Researcher: The target is the lineage-specific thermal regulator protein from Euryarchaeota, or possibly one domain of it. The site spans helices, strands and loops, and the binder is an antibody Fv.

Target sequence: MPLERLKKKLTTEVLWIYILSLLSRKSMYAYEVKAEIEKNFSFAPARITSYIVLYNLEKGGYVTSEWEDSENGRPNRKYYIITDSGKKLLKEGKSFINLVVSKIG

Starting design: VH: QVQLVQSGAEVKKPGASVKVSCKASGYTFTDFYINWMRQAPGQGLEWMGWIMVVIRYTKYADKFQGRVTFTLDTSISTAYMELSRLRSDDTAVYYCARPGYSNHAFAYWGQGTLVTVSS VL: DVVMTQSPLSLPVTLGQPASISCRSSQSVLDGAGNSQLHWYLQKPGQSPQLLIYKASKRASGVPDRFSGSGSGTDFTLKISRVEAEDVGVYYCMQSLHEPYTFGQGTKLEIK

A model of the two together, with the target as the first chain:
């Protein structure tokens, strides 16, 4: 199934570029990512995949996390913010995709 | 105020299993992953893996794959590590640890649980 | 696996004198944002490890400023400007960029 495999390779298997695209627009909680992907890009990643990709993006320095303050001074909820290195990676990823398409014709 | 409290020391025979608990307090348990380490007597530290609490997803170091299982009881904010088919070189102090708020360093450690495996 | 190599493994020091511990990784632990995912822990006798330094150079909360970390990529140093009796224990470096996470062998600091 060549076309179906291509769709999977360009969506769920490279979820990081879609997450960085969303985060370049606004910060997000991890639990929002699946719904935002479906809304903006018309495919449905597994919820588990979204958390693992965010973990790896943060570990790599492409996103950071911050915590909402609570009334008792404890962190409330963790949200993610794209870094400058994440914005650069997004730009490079988009440029590579454009190059591939242009070479294929 | 963040605290990780582990279960007490255990003595086991070769071939048995052990289950160590790690009870968390002072933070929202589902917000952080839990790492497990061990330290054989007189030796250094060895990472065994982690569990991402919110999605119950586990990653095990290859050395322990097939013998270790991480589980949770979120109703009591507790993580568990079970090691099966014990052998004498599994004698160690076992630790749970949690990362800091904005880093992957282990900022908070349990007190350790000595597991002794002897015939 | 990334091998973390500490030097020295045993470090006798006179009170009040400086101490320096080296850690070398077999692969770069520099992330895409330019941070080194290299951390230092102290395990005092009979205690659990405690975090001293994260991301090569950042002191953890409550750690005295006589502790400092430096280095990037593969070569890292922990320095103690003036050793105190409470600094006795085993120092470990750890990398958290590559799984499995790996620790150095430890450096035992003792007062001579």
């Amino acid at each position: 199934m060549p076309l179906e495999r291509l769709k999977k390779k360009l969506t769920t298997e490279v979820l990081w570029i879609y997450i960085l695209s969303l985060l370049s627009r606004k910060s997000m909680y991890a639990y929002e990512v699946k719904a935002e992907i479906e809304k903006n890009f018309s495919f449905a990643p597994a919820r588990i995949t979204s958390y693992i990709v965010l973990y790896n993006l943060e570990k790599g320095g492409y996103v950071t996390s911050e915590w909402e303050d609570s009334e008792n001074g404890r962190p409330n909820r963790k949200y993610y913010i794209i870094t400058d290195s994440g914005k650069k990676l997004l730009k490079e990823g988009k440029s590579f995709i454009n190059l591939v398409v242009s070479k294929i014709g | 105020q963040v605290q990780l409290v582990q279960s007490g020391a255990e003595v086991k025979k070769p071939g048995a299993s052990v289950k160590v608990s790690c009870k968390a307090s002072g933070y929202t348990f589902t917000d952080f992953y839990i790492n497990w380490m061990r330290q054989a007597p007189g030796q250094g530290l060895e990472w065994m893996g982690w569990i991402m609490v919110v999605i119950r997803y586990t990653k095990y170091a290859d050395k322990f794959q097939g013998r270790v299982t991480f589980t949770l009881d979120t109703s009591i904010s507790t993580a568990y590590m079970e090691l099966s088919r014990l052998r004498s070189d599994d004698t160690a102090v076992y630790y749970c640890a949690r990362p800091g708020y904005s880093n992957h360093a282990f900022a908070y450690w349990g007190q350790g649980t000595l597991v002794t495996v002897s015939s | 696996d990334v091998v973390m190599t500490q030097s020295p493994l045993s470090l006798p020091v006179t009170l009040g004198q400086p101490a320096s511990i080296s850690c070398r990784s077999s692969q770069s632990v520099l992330d895409g944002a330019g941070n080194s995912q290299l951390h230092w822990y102290l395990q005092k006798p009979g205690q659990s490890p405690q975090l001293l330094i994260y991301k090569a150079s950042k002191r953890a909360s409550g750690v005295p400023d006589r502790f400092s970390g430096s280095g990037s990529g593969t070569d890292f140093t922990l320095k103690i400007s003036r050793v105190e009796a409470e600094d006795v224990g085993v120092y470990y470096c750890m990398q958290s960029l590559h799984e499995p996470y790996t620790f150095g062998q430890g450096t035992k600091l003792e007062i001579k």

Modeller: Every structure and binding outcome here is a computed prediction, not a measurement. Numbering is sequential along each chain rather than by an antibody scheme. Binder residues carry VH or VL, and each variant is built from and compared with the running best.

Researcher: Would VH F32H, in CDR-H1, make binding worse or better?

Modeller: Neither, by prediction. Histidine lies against target W67 as phenylalanine does. VH N103 gains hydrogen bonds to target E58 and K78, while VH D31 and VH Y101 lose contact with target W67, so the changes may cancel. The starting design stays.

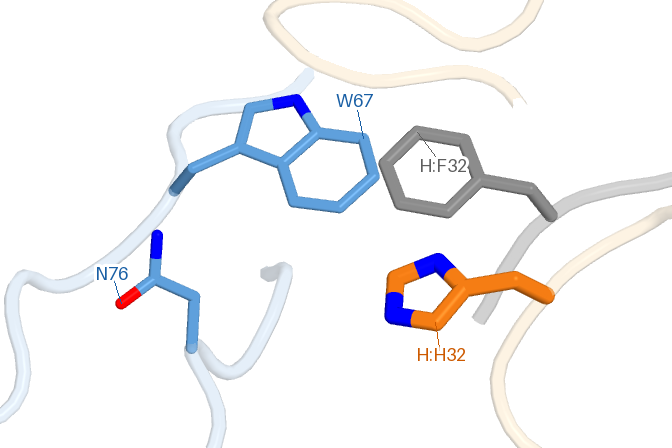
VH F32H near target W67 and N76, with the old side chain gray, the new one orange and target residues blue. Only one of the repeated predictions is pictured each time, with dashes for its possible hydrogen bonds; only those that persist from model to model count as bonds in the text.

Researcher: What about VL G32A, in CDR-L1: tighter, looser or the same?

Modeller: Tighter, as modelled. The backbone hydrogen bond with target G60 persists, the one to target S85 goes, and alanine adds contact with target Y62. Its methyl group may fill a small space or steady the loop. This becomes the running best.

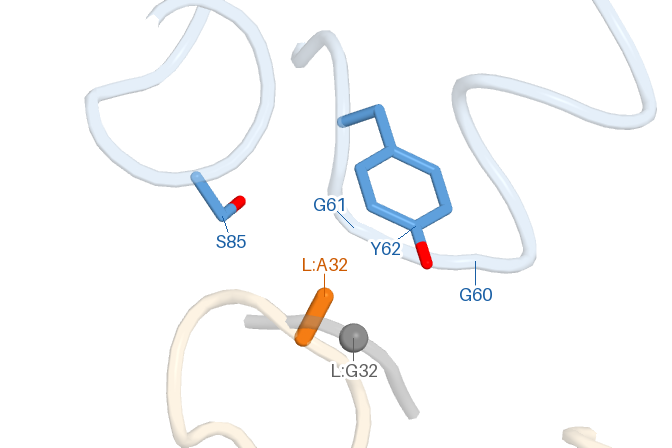
VL G32A beside target G60, G61, Y62 and S85.

Researcher: Do VH W50R in CDR-H2 and VL D31S in CDR-L1 together strengthen binding?

Modeller: No, predicted binding gets far weaker. In the running best, VH W50 touches and hydrogen-bonds to target Y55, and VL D31 rests against target G60 and G61. The variant cannot be placed reliably, so its contacts are unknown and neither substitution can be singled out.

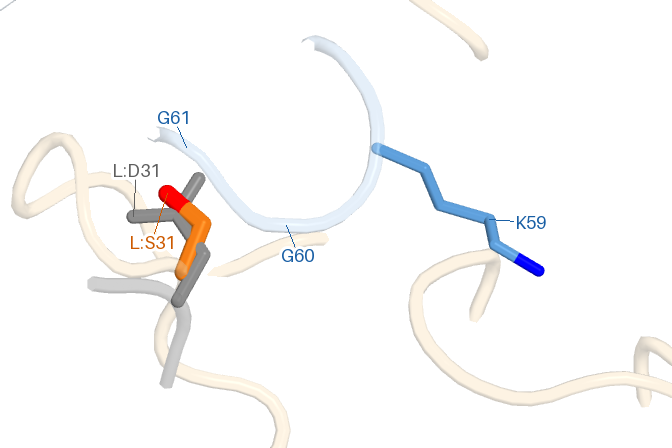
VL D31S, overlaid on the earlier design's pose, near target K59, G60 and G61.

Researcher: Is binding preserved with VH P99E in CDR-H3 and VL Y101N in CDR-L3?

Modeller: Yes, essentially preserved in the prediction. Neither residue at VH 99 has a lasting target contact. VL 101 gives up its hydrogen bond to target Y55 and only grazes target K59, while VL E99 settles against that lysine, perhaps compensating. The pair is not kept.

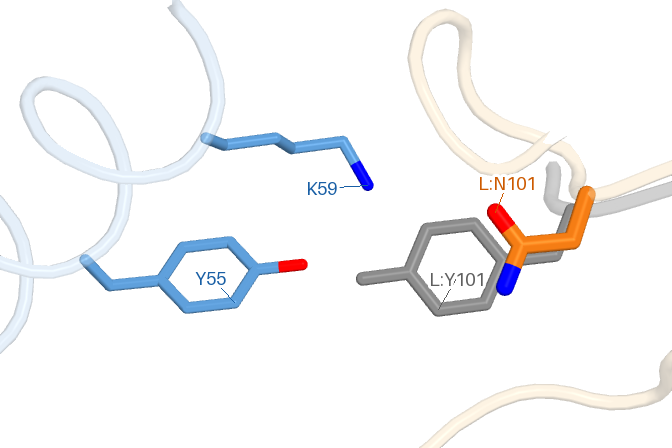
VL Y101N near target Y55 and K59.

Researcher: Would VL L97W, in CDR-L3, make a worse or better binder?

Modeller: Far worse, by prediction. Leucine only skims target K59 and G60, and with tryptophan there is no dependable model of the complex. The large indole may not fit, but no contacts confirm that.

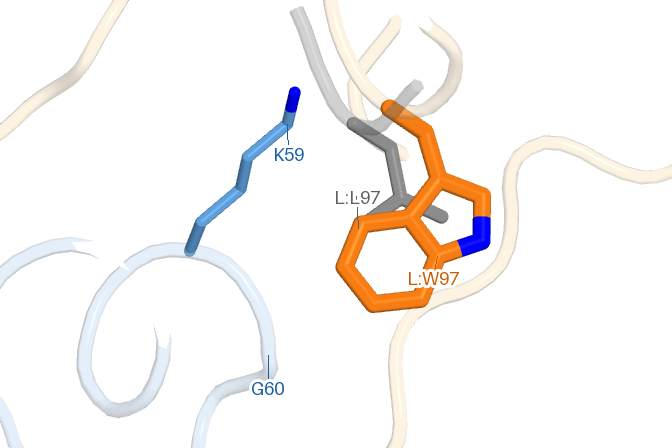
VL L97W near target K59 and G60.

Researcher: What is the verdict on VH Y57M in CDR-H2 with VL Y101R?

Modeller: Looser predicted binding. Methionine keeps tyrosine's contact with target I52 but not I48, and arginine still hydrogen-bonds to target Y55. VL L97 gains a backbone hydrogen bond to target K59, but VL E99 loses its salt bridge there. VH I55 also leaves target I52, and VH Y101 leaves target P75. Thinner packing or added positive charge near the lysine could be responsible.

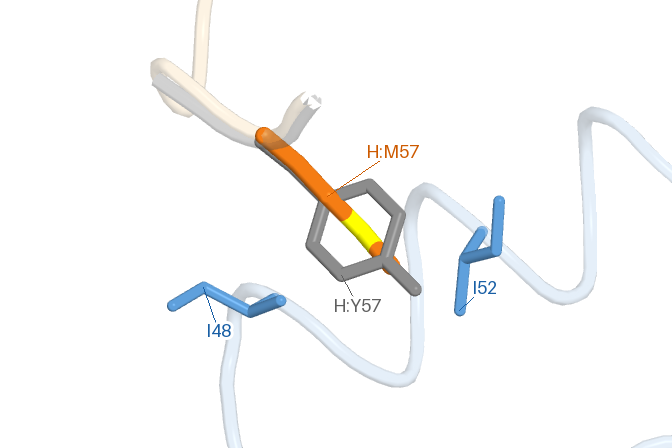
VH Y57M beside target I48 and I52.

Researcher: Does VH I55D, in CDR-H2, strengthen binding?

Modeller: No, it is expected to weaken it. Isoleucine nestles against target I48, Y51 and I52, whereas aspartate merely brushes the latter two. A short, charged side chain probably suits this hydrophobic patch poorly, even though VH H104 and VL Y101 pick up contact with target K59.

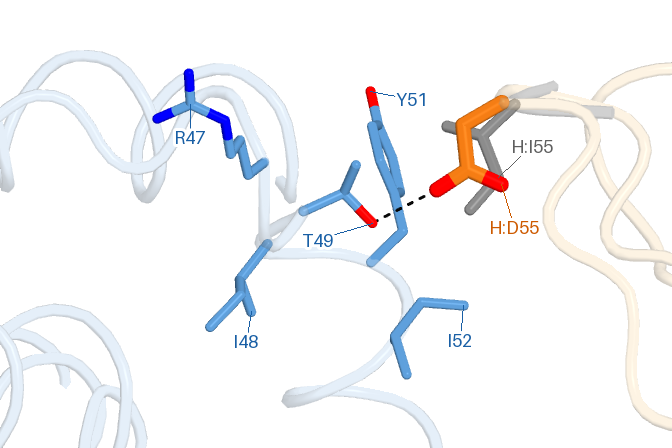
VH I55D near target I48, Y51 and I52.

Researcher: Does binding survive VH V54N, next door?

Modeller: Yes, computed binding is about the same. Asparagine meets target Y51 as valine does, although VH M52 loses touch with that ring. A small polar residue seems tolerable here, but the running best keeps valine.

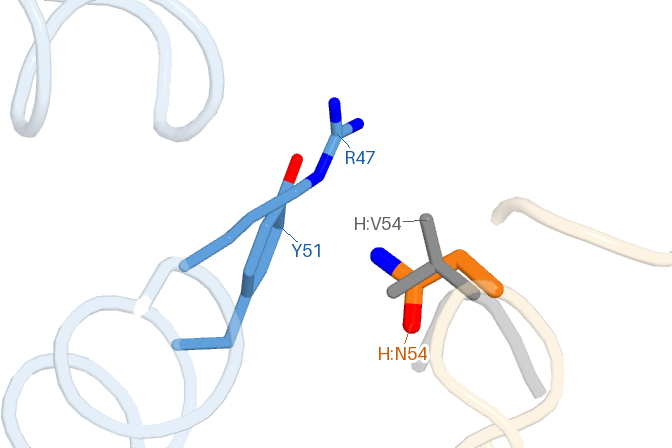
VH V54N near target R47 and Y51.

Researcher: Would VH V54F be worse or better?

Modeller: Worse, in the prediction. Phenylalanine retains the contact with target Y51 and also reaches target R47, so the contacts do not explain the decline. The position may simply favor smaller side chains.

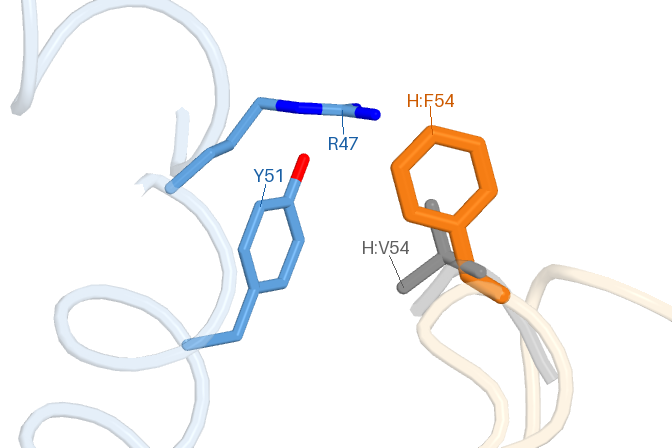
VH V54F near target R47 and Y51.

Researcher: Is VL A32Q tighter, looser or the same?

Modeller: Much looser, as modelled. Glutamine keeps the backbone hydrogen bond with target G60 and the contact with Y62, adding packing against target G60 and G61 and a backbone hydrogen bond to S85. Elsewhere, VH H104 gains target K59 and VH I55 loses target I52. The contacts give no clear cause, though accommodating a long polar side chain here may be costly.

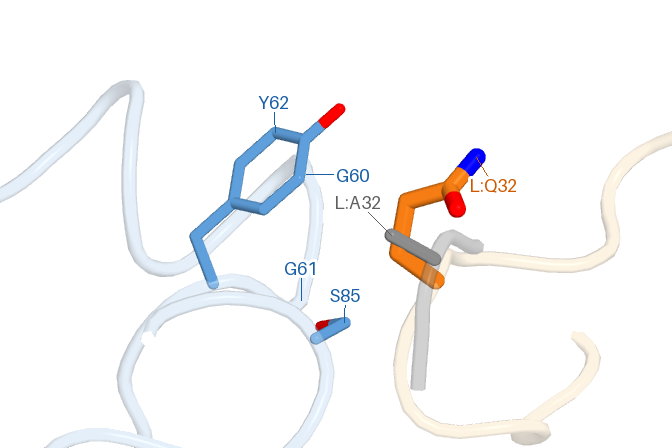
VL A32Q beside target G60, G61, Y62 and S85.

Researcher: Does VL L97F strengthen binding?

Modeller: No, predicted binding stays about the same. Like leucine, phenylalanine only grazes target K59 and G60. There appears to be room for a single ring, unlike tryptophan's two, but no benefit, so leucine stays.

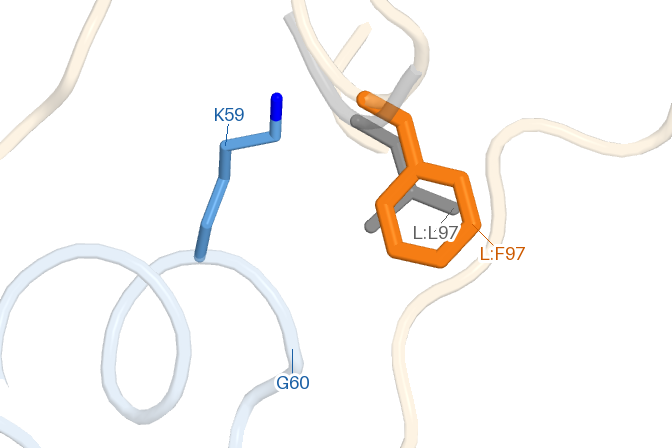
VL L97F near target K59 and G60.

Researcher: Is binding preserved with VH H104F, in CDR-H3?

Modeller: Preserved and improved, by prediction. Histidine contacts target Y55, while phenylalanine spans target Y55, E58 and K59. Its nonpolar ring plausibly suits both the tyrosine and the hydrocarbon stems of those charged residues. At target K59, VL L97 gains a backbone hydrogen bond and VL E99 trades its salt bridge for packing. This is the new running best.

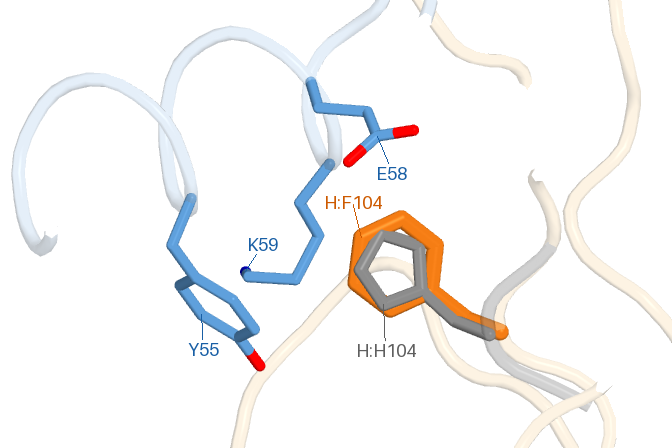
VH H104F beside target Y55, E58 and K59.

Researcher: Would VH Y33P in CDR-H1, together with VH W50L, make binding worse or better?

Modeller: Better, as computed, and both are carried forward. The two original aromatics lie against target Y55. Proline makes no lasting contact, leucine hardly reaches it, and the hydrogen bonds to it from VH W50 and VL E99 disappear. Those losses do not explain the gain. Reduced crowding or a changed loop shape is possible, but neither substitution can take the credit alone.

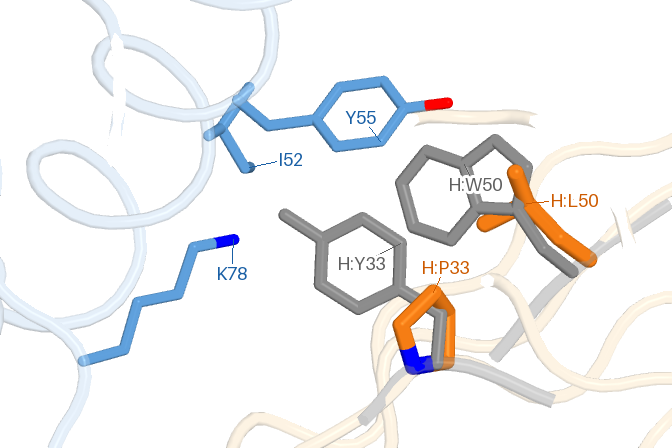
VH W50L and VH Y33P near target I52, Y55 and K78.

Researcher: What is the verdict on VH F104G with VL A33Y, in CDR-L1?

Modeller: Far looser, by prediction. In the running best, VH F104 covers target Y55, E58 and K59, and VL A33 touches target G61. The variant has no trustworthy bound arrangement. Removing the ring, crowding the target's loop, or both could be to blame.

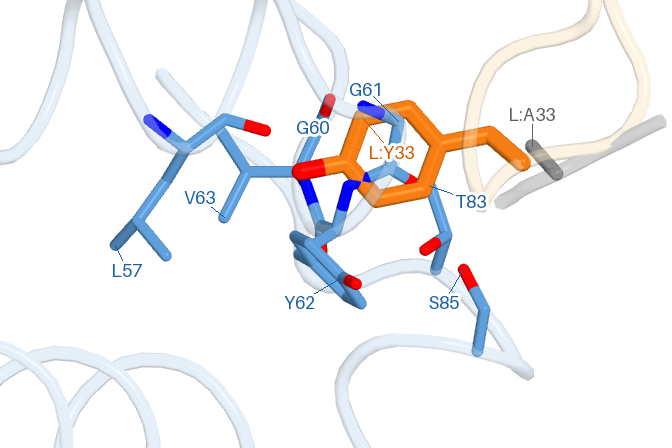
VL A33Y, overlaid on the earlier design's pose, near target G60, G61 and Y62.

Researcher: Does VH I55L with VL S96T, in CDR-L3, strengthen binding?

Modeller: No, modelled binding gets much weaker. Leucine keeps isoleucine's contacts with target I48 and Y51, and threonine, like serine, just skims target K59. VH M52 loses contact with target Y51, which hardly explains so large a drop. Both substitutions alter branching, so exact shape may matter.

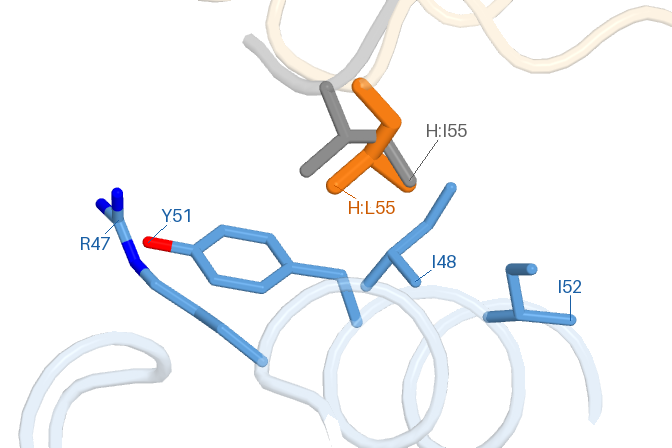
VH I55L near target I48, Y51 and I52.

Researcher: Is binding preserved with VH D31S in CDR-H1 and VH F104Y?

Modeller: No, it is predicted to be greatly reduced. Serine keeps aspartate's contact with target W67. Tyrosine keeps phenylalanine's partners and adds a hydrogen bond to target E58. VL E99 regains its hydrogen bond to target Y55, while VL Y101 leaves target K59. Burying the hydroxyl may cost more than it returns, but its effect cannot be separated from the serine's.

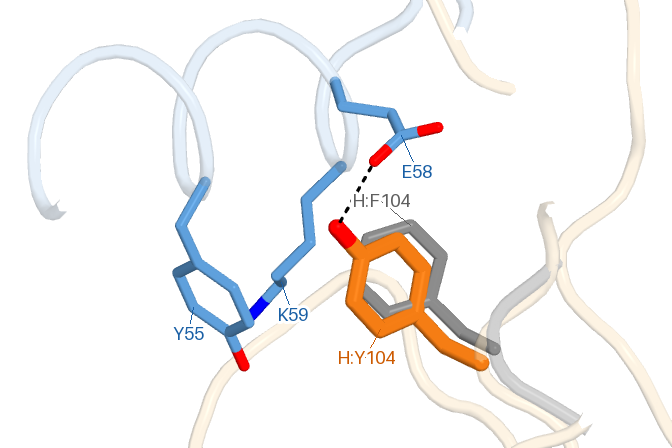
VH F104Y beside target Y55, E58 and K59.

Researcher: Would going back to glycine with VL A32G be worse or better?

Modeller: Worse, as modelled. The backbone hydrogen bond with target G60 remains, but the contact with target Y62 goes. That supports the inference that the methyl group itself helps, and alanine stays.

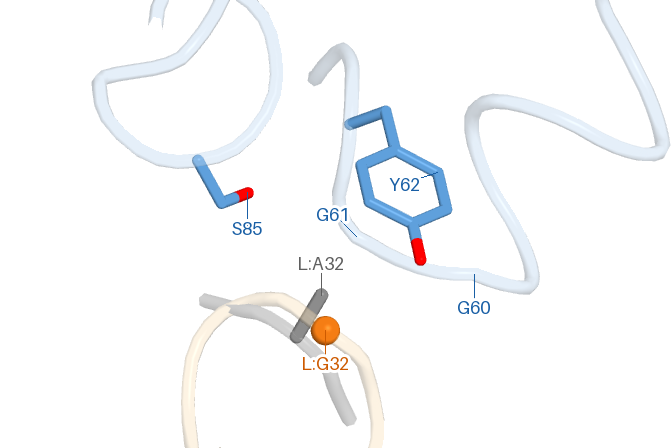
VL A32G beside target G60, G61, Y62 and S85.

Researcher: And VH L50W with VL D31H: tighter, looser or the same?

Modeller: Much looser, by prediction. Tryptophan restores packing against target Y55, which leucine scarcely meets. Where aspartate rests against target G60 and G61, histidine touches target K59, G60 and G61 and hydrogen-bonds to their backbone. However, target K59 loses its hydrogen bond from the VL L97 backbone and its packing with VL E99. Either larger residue might disturb the fit there.

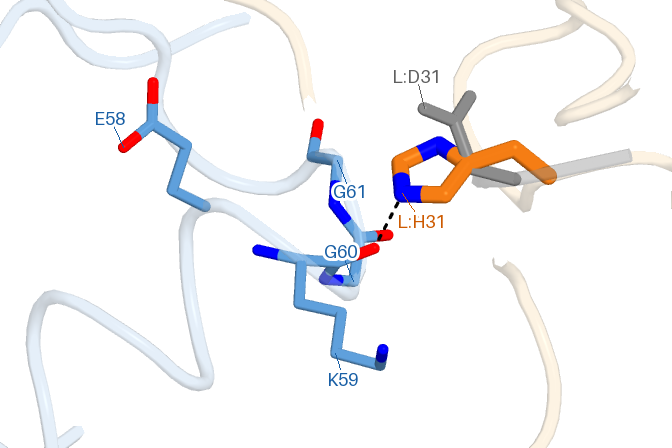
VL D31H near target E58, K59, G60 and G61.

Researcher: Which design is best overall?

Modeller: The one carrying VH Y33P, VH W50L, VH H104F and VL G32A. It is predicted to bind far better than the start, with a confidently modelled interface.

Final design: VH: QVQLVQSGAEVKKPGASVKVSCKASGYTFTDFPINWMRQAPGQGLEWMGLIMVVIRYTKYADKFQGRVTFTLDTSISTAYMELSRLRSDDTAVYYCARPGYSNFAFAYWGQGTLVTVSS VL: DVVMTQSPLSLPVTLGQPASISCRSSQSVLDAAGNSQLHWYLQKPGQSPQLLIYKASKRASGVPDRFSGSGSGTDFTLKISRVEAEDVGVYYCMQSLHEPYTFGQGTKLEIK

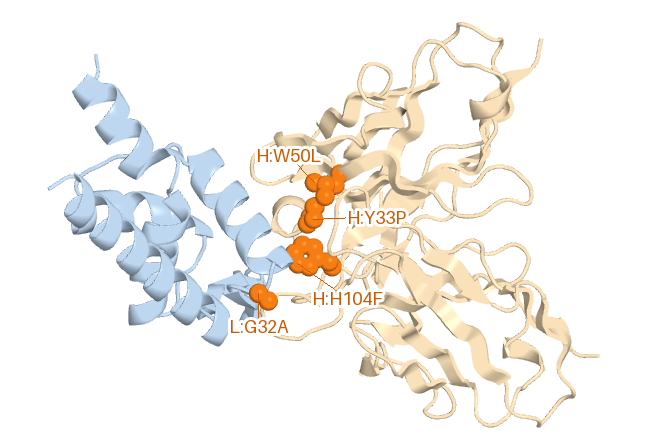
The whole final complex, with the target pale blue, the binder pale orange and side chains that differ from the start as orange spheres.

Researcher: What does this target want from a binder?

Modeller: The predictions favor a nonpolar ring at VH 104 against target Y55, E58 and K59, and a small alanine at VL 32 that touches target Y62 while its backbone pairs with target G60. On the target's I48, Y51 and I52 patch, they favor hydrophobic packing from VH M52, VH I55 and VH Y57, with a small residue at VH 54. Near target Y55, proline at VH 33 and leucine at VH 50 are preferred as a pair over the original aromatics.

In the rest of the modelled interface, VH D31, VH F32 and VH Y101 meet target W67, VL D31 and VL A33 meet target G61, and CDR-L3 engages target K59.

The predictions argue against aspartate at VH 55, phenylalanine at VH 54, glutamine or glycine at VL 32, and tryptophan at VL 97. Glycine and tyrosine at VH 104 are also suspect, though each appears only with another substitution. Overall, they seem to favor side chains that fit over those that simply add contacts or hydrogen bonds.